# Side-chain swaps in a nanobody against a Desulfurococcus FeoA family protein

The target, a FeoA family protein from Desulfurococcus: METTLDSAPPGSRVRISSILHHGGWVHRLYQLGVFPGVIVEVVHNEGRGPVVIRVNGSEVVLGKGLARRIVVEQLREETG

The starting nanobody, numbered sequentially along its chain: EVQLVESGGGLVQPGGSLRLSCAASGFSISGYSMAWFRQAPGKEREFVAESLGEGYDLYGASVVGRFTMSRDDSKNTVYLQMNSLRAEDTAVYYCAALRHGSRTTEFDYWGQGTLVTVSS

Predicted starting complex, target first:
């Protein structure tokens, strides 16, 4: 089930499905390790502010508008 | 000649606010990601904020919720609104520009910096 990163629950892991973009700025996200196929952890998302994700052990803070352009698939493993 | 000129730095008390400006000349910022970095004495340069264009932005974790970046392409200028300042925010702040579509992590242009001192 796909949604956008700005709606992803904190503490969840998601796979990047696509990035909805209109120009060359997307290459900056690729440099940060945020691109289709990558699994990231949602560290913080309070719903009204920036979204914090972890990619390869590093935290990336995305403004809410940018997070809405990143389509994700939630990958829940229900443990305990 | 390409230039980025930062301004607005100064001495401010903890909890205070400052607004930095970076005026660009010699190129149009509309084709660039614009960013702020800072460097405190004895520390490595730290990413602060970046405007990718089209209203999209990134922030460093240490400044999230306190700093807001903005850009005005018609004035060829970017801003950094710094609120709730702390002693740890003391640094020289640099404006930088990276051309859209660049495959490098190195920014193309840098300013000379403006000093922000947060001290009681």
């Amino acid at each position: 089930m796909e949604t956008t990163l700005d709606s992803a629950p904190p503490g969840s892991r998601v796979r990047i499905s696509s990035i909805l973009h209109h120009g060359g700025w997307v290459h900056r996200l690729y440099q940060l390790g945020v691109f289709p196929g990558v699994i990231v952890e949602v560290v913080h998302n309070e719903g009204r502010g920036p979204v914090v994700i972890r990619v390869n052990g590093s935290e990336v803070v995305l403004g809410k508008g940018l997070a809405r352009r990143i389509v994700v698939e939630q990958l829940r493993e229900e443990t305990g | 000649e390409v230039q980025l000129v930062e301004s607005g730095g100064g001495l401010v008390q903890p909890g205070g606010s400052l607004r930095l400006s970076c005026a660009a000349s010699g190129f149009s910022i509309s084709g660039y990601s614009m960013a702020w970095f800072r460097q405190a004495p004895g520390k490595e340069r730290e990413f602060v904020a970046e405007s990718l264009g089209e209203g999209y932005d990134l922030y460093g974790a240490s400044v999230v919720g306190r700093f807001t970046m903005s850009r005005d392409d018609s004035k060829n200028t970017v801003y950094l609104q710094m609120n709730s300042l702390r002693a740890e925010d003391t640094a020289v702040y640099y404006c930088a520009a990276l051309r859209h579509g660049s495959r490098t992590t190195e920014f193309d242009y840098w300013g000379q910096g403006t000093l922000v001192t947060v001290s009681s």

All structures and effects on binding described here came from prediction, not from laboratory measurement.

## Variant 1

The nanobody swaps Tyr56Trp, Leu58Phe and Leu98Asn were together predicted to be very harmful. In CDR2, Tyr56 had rested against target Trp25, Gly65, Leu66 and Arg69, hydrogen-bonding to the arginine, while Leu58 met target Leu62 and Leu66. Leu98 in CDR3 had no steady contact. The variant could not be docked with confidence. Bulkier rings may have crowded the interface, but no swap could be blamed individually.

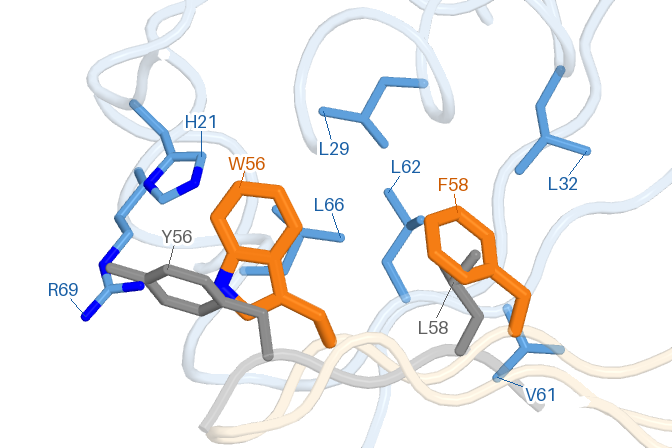
Tyr56Trp and Leu58Phe near target Leu62, Leu66 and Arg69, with old side chains gray, new ones orange and target residues blue. Each close-up shows one of several predicted models, with close polar atoms joined by dashes; the discussion ignores those that don't recur across predictions.

## Variant 2

Glu54Gln came out behind the starting design in the prediction. This CDR2 glutamate had hydrogen-bonded to target His22, and with glutamine the binding position became uncertain. Since the two side chains are similar in size, the carboxylate may simply have been the better partner for histidine.

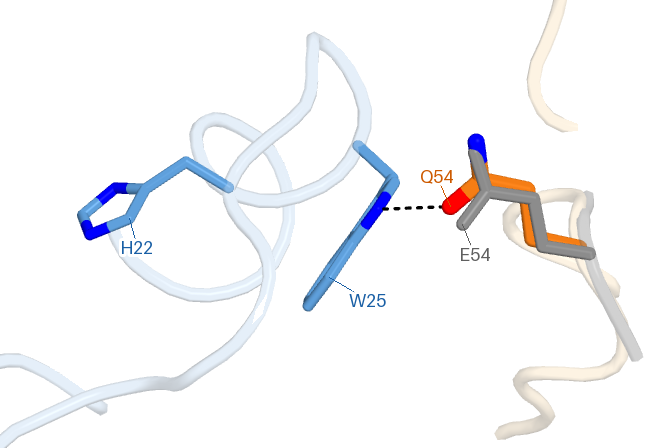
Glu54Gln with target His22 and Trp25.

## Variant 3

Combining Ser28Thr, Asp57Pro and His100Phe put the design far behind in the prediction. Ser28 in CDR1 had no lasting contact, but Asp57 in CDR2 made a backbone hydrogen bond with target Gly63, and His100 in CDR3 lay against target Gly24 and Trp25. No dependable complex emerged. Proline, which lacks an amide hydrogen and restricts the backbone, was a plausible but unproven culprit.

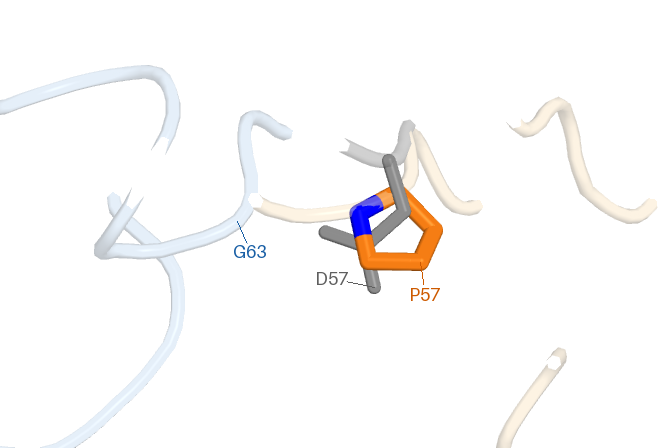
Asp57Pro near target Gly63, with the variant superimposed on the earlier design's pose.

## Variant 4

Tyr56Ser on its own was predicted to be very harmful. Serine retained a hydroxyl but lost the ring that had covered target Trp25, Gly65 and Leu66, and was probably too short to reach Arg69. The model no longer settled on a binding mode, suggesting that this helical patch needed a substantial side chain against it.

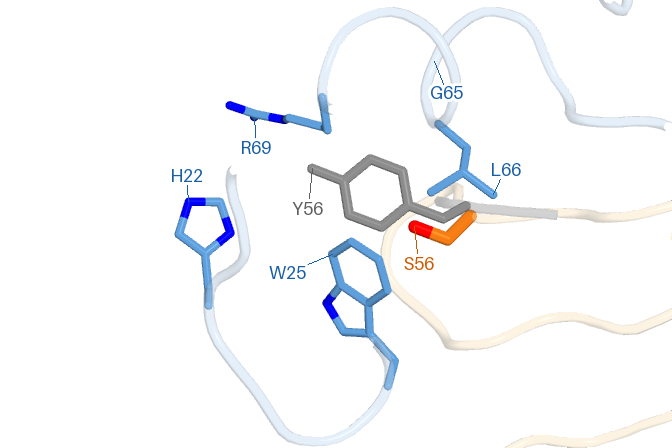
Tyr56Ser overlaid on the earlier design's pose, with target Trp25, Gly65, Leu66 and Arg69.

## Variant 5

Leu58Met fell behind in the prediction. The nanobody's leucine had nestled against target Leu62 and Leu66, whereas the methionine version had no reliable placement. Methionine is also hydrophobic, but unbranched and more flexible, so shape seemed to matter here as well as greasiness.

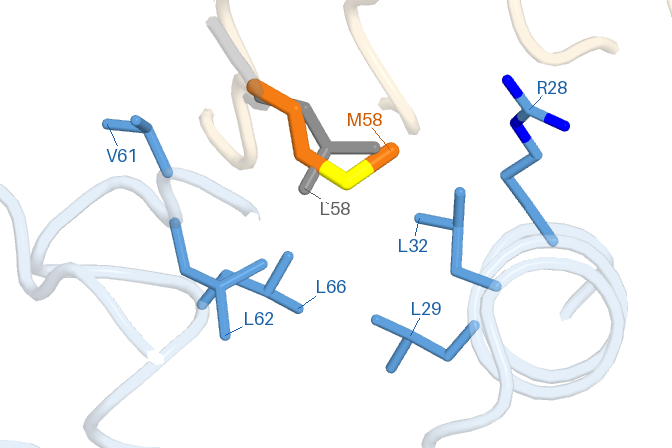
Leu58Met among target Leu32, Leu62 and Leu66.

## Variant 6

Tyr56Val, Gly101Glu and Ser102Gln were jointly predicted to be harmful. Besides removing the tyrosine's contacts, they altered CDR3, where Gly101 had a backbone hydrogen bond with target Gly24 and Ser102 grazed target His27 and Gln31. The resulting complex was uncertain. Valine may have been too short, or the loop may have needed glycine's flexibility.

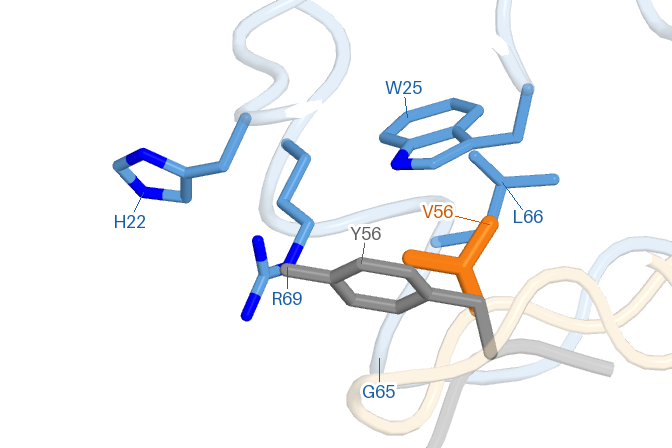
Tyr56Val facing target Trp25, Gly65, Leu66 and Arg69.

## Variant 7

Asp57Leu came out ahead in the prediction and became the current lead. Leucine made the same backbone hydrogen bond with target Gly63 as aspartate, and gained no side-chain contact. The contacts therefore did not explain the improvement, though they suggested that this position held the target through its main chain.

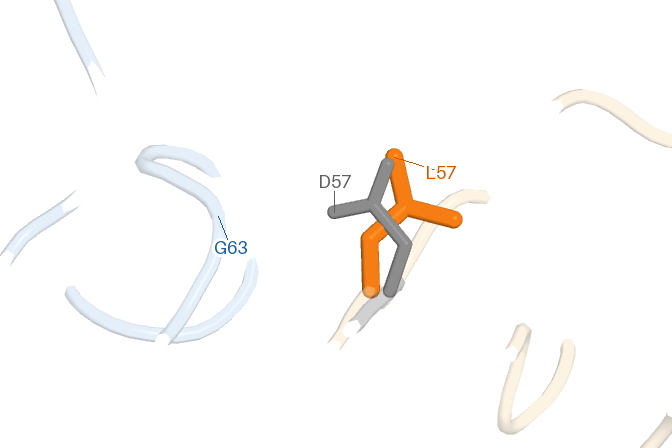
Asp57Leu beside target Gly63.

## Variant 8

Leu58Lys left the design far behind the current lead in the prediction. In that lead, Leu58 sat among target Leu32, Leu62 and Leu66; with lysine, no convincing complex formed in the model. Burying a charge among leucines is costly, and lysine, like methionine, also lacks leucine's branched shape.

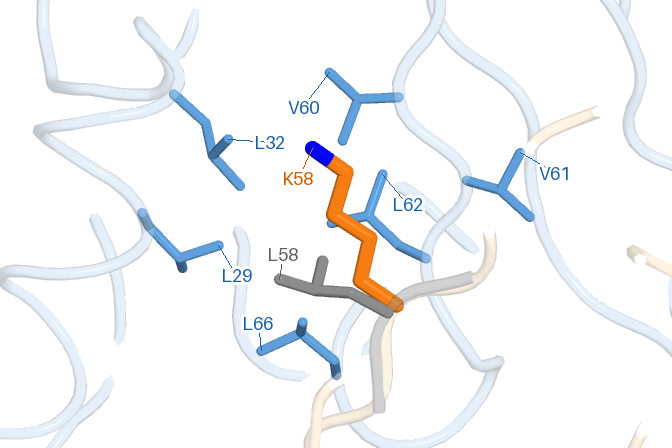
Leu58Lys near target Leu32, Leu62 and Leu66, with the variant placed on the earlier design's pose.

## Variant 9

Phe107Asp, in CDR3, was predicted to do serious harm. The phenylalanine had only brushed target Arg28, and although aspartate can pair with arginine, the variant had no trustworthy docking. So light a contact hardly explained the loss. The ring may instead have supported the nanobody's own loop.

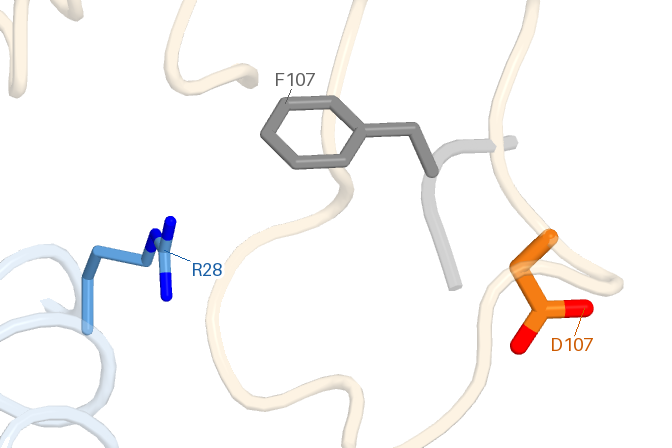
Phe107Asp near target Arg28, shown on the earlier design's pose.

## Variant 10

Ser33Gly, Tyr56Leu and Thr105Asn together came out ahead in the prediction, and all were carried into the new lead. Leu56 preserved the packing against target Trp25, Leu66 and Arg69, while giving up the Gly65 contact and the hydrogen bond to Arg69. Position 33 in CDR1 still had no steady partner, and Asn105 in CDR3 skimmed target Gln31 as threonine had. The gain could not be assigned to one swap, but tyrosine's ring and hydroxyl appeared dispensable in this combination.

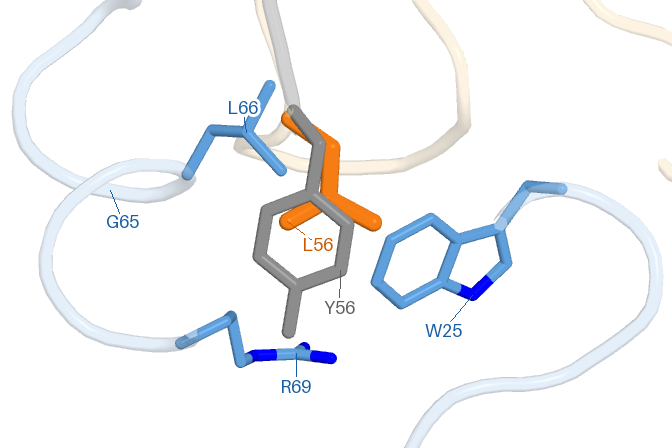
Tyr56Leu against target Trp25, Gly65, Leu66 and Arg69.

## Variant 11

The prediction for Tyr59Met was strongly harmful. Tyr59 in CDR2 had both leaned on target Val61 and hydrogen-bonded to it backbone to backbone, along a target strand. With methionine the placement became unreliable. The main chain could in principle still have paired, so the flat, rigid ring probably helped hold that arrangement.

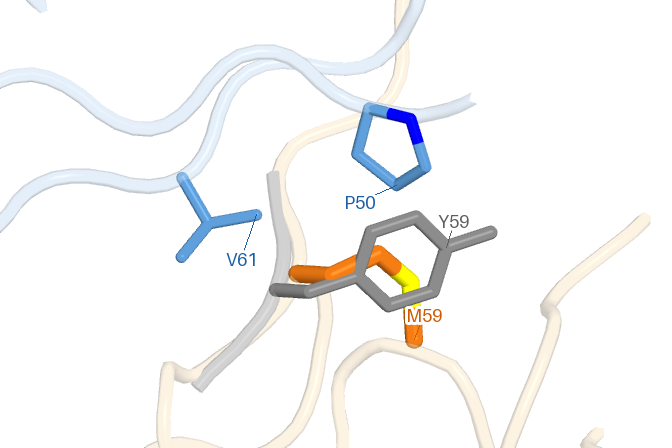
Tyr59Met next to target Pro50 and Val61.

## Variant 12

Ser102Pro landed far behind the current lead in the prediction. The serine had made only glancing contact with target His27 and Gln31, yet the proline variant could not be positioned with any certainty. Proline may have distorted CDR3 and displaced the neighboring His100 and Gly101 from the target.

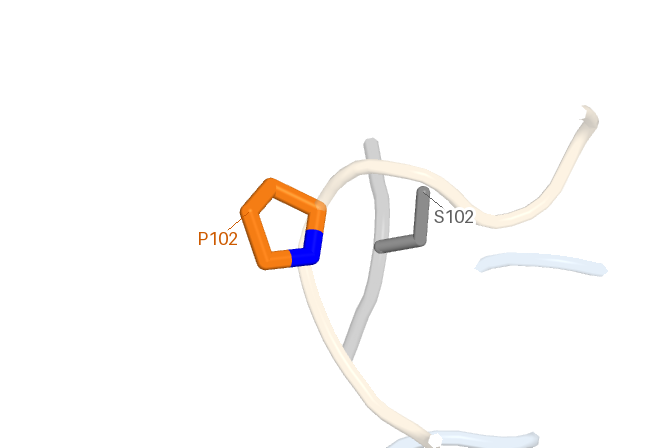
Ser102Pro, with no target residue close enough to be drawn.

## Variant 13

Leu52Ile, Leu56Pro and Leu57Val, all in CDR2, were predicted to be very harmful as a set. Leu52 had pressed on target Trp25 and Arg28, Leu56 on Trp25, Leu66 and Arg69, and Leu57 had supplied the backbone bond to Gly63. No well-defined complex remained. Proline and the beta-branched isoleucine and valine all constrain the main chain and may have reshaped the loop, though their effects could not be separated.

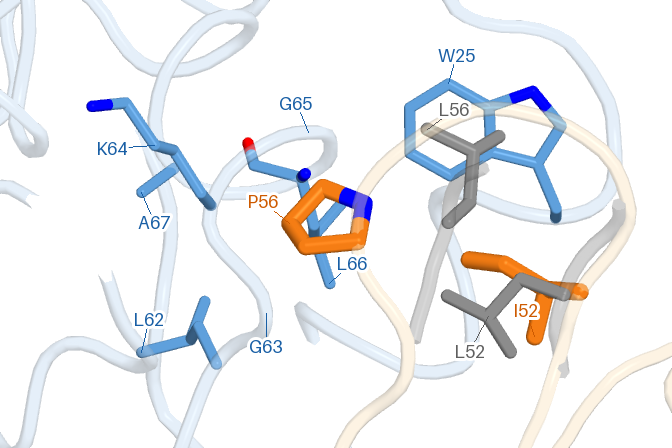
Leu56Pro and Leu52Ile near target Trp25, Gly65 and Leu66, superimposed on the earlier design's pose.

## Variant 14

With His100Pro, the design dropped far behind in the prediction. The histidine had lain against target Gly24 and Trp25 in a helix, and its replacement left the docking in doubt. Proline removed the imidazole ring and may also have disturbed the adjacent backbone bond from nanobody Gly101 to target Gly24.

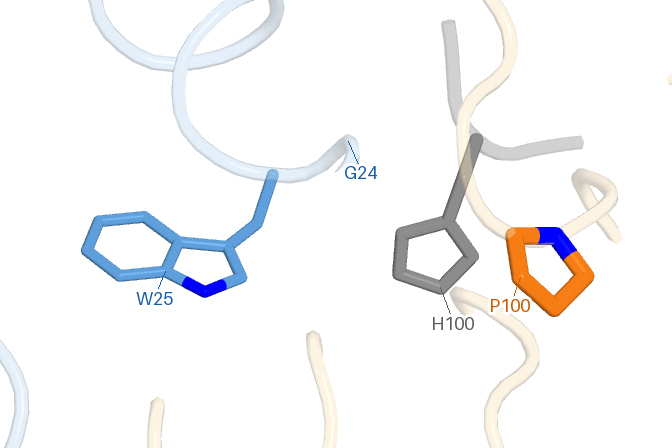
His100Pro by target Gly24 and Trp25.

## Variant 15

Leu57Glu was predicted to be helpful and became the current lead. The backbone hydrogen bond with target Gly63 persisted, and another appeared between nanobody Gly55 and the backbone of target Leu66. A subtle reseating of CDR2 could have accounted for the gain. Charge alone was an unlikely explanation, because leucine had itself improved on the similarly charged aspartate.

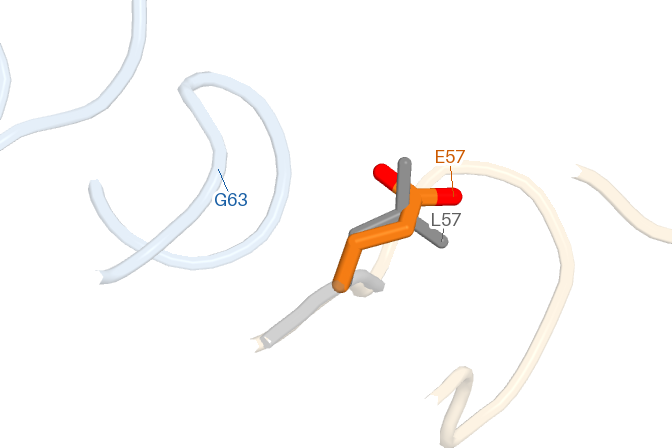
Leu57Glu beside target Gly63.

## Variant 16

Leu52Glu came out far behind the current lead in the prediction. Leu52 had fitted against target Trp25, Arg28 and Leu66, and the glutamate version found no secure placement. The arginine might have offered a salt bridge, but it already had a partner in nanobody Glu50, and a carboxylate probably suited the tryptophan and leucine poorly.

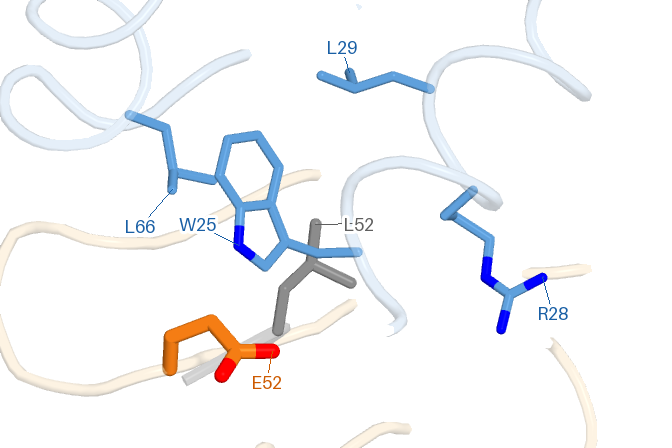
Leu52Glu among target Trp25, Arg28 and Leu66.

## What the target wants from a binder

The best design overall was variant 15, carrying Ser33Gly, Tyr56Leu, Asp57Glu and Thr105Asn. It came out far ahead of the start in the prediction, although its modelled interface was only moderately confident.

Its sequence: EVQLVESGGGLVQPGGSLRLSCAASGFSISGYGMAWFRQAPGKEREFVAESLGEGLELYGASVVGRFTMSRDDSKNTVYLQMNSLRAEDTAVYYCAALRHGSRTNEFDYWGQGTLVTVSS

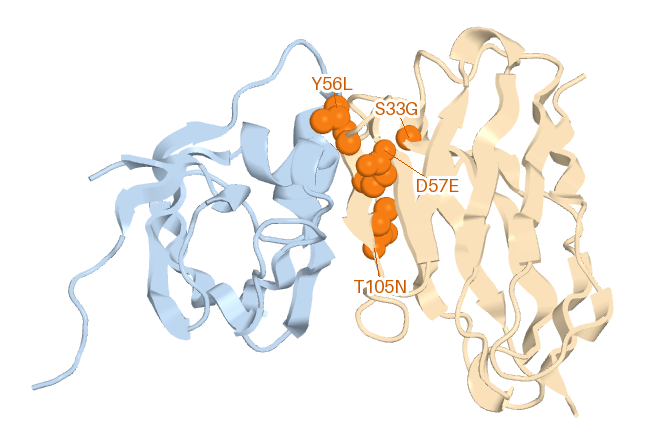
The whole final complex, with the target pale blue, the nanobody pale orange and side chains differing from the start as orange spheres.

The predictions favored an interface carried mainly by CDR2. Nanobody leucines at 52, 56 and 58 shared target Leu66, with Leu52 and Leu56 also covering Trp25, and Leu58 reaching Leu32 and Leu62. Nanobody Tyr59 and framework Val64 rested on target Pro50 and Val61, while Glu50 formed a salt bridge with target Arg28. Glu50 and Val64 were never varied.

Backbone hydrogen bonds tied nanobody Gly55, Glu57 and Tyr59 to target Leu66, Gly63 and Val61, respectively. Position 57 accepted quite different side chains, with glutamate predicted best. Glutamate was also preferred to glutamine at 54, although its bond to target His22 was not among the final contacts. In CDR3, His100 and Gly101 held the target's Gly24 and Trp25 patch, and Thr104 made a backbone hydrogen bond to target Gln31.

The predictions argued against charge at nanobody positions 52 and 58, a side chain as small as serine at 56, methionine in place of Leu58 or Tyr59, aspartate in place of Phe107, and proline in the contacting loops. They favored branched hydrophobic side chains over the target's leucine-rich patch, an aromatic ring at 59, and loops able to pair their backbone with the target's.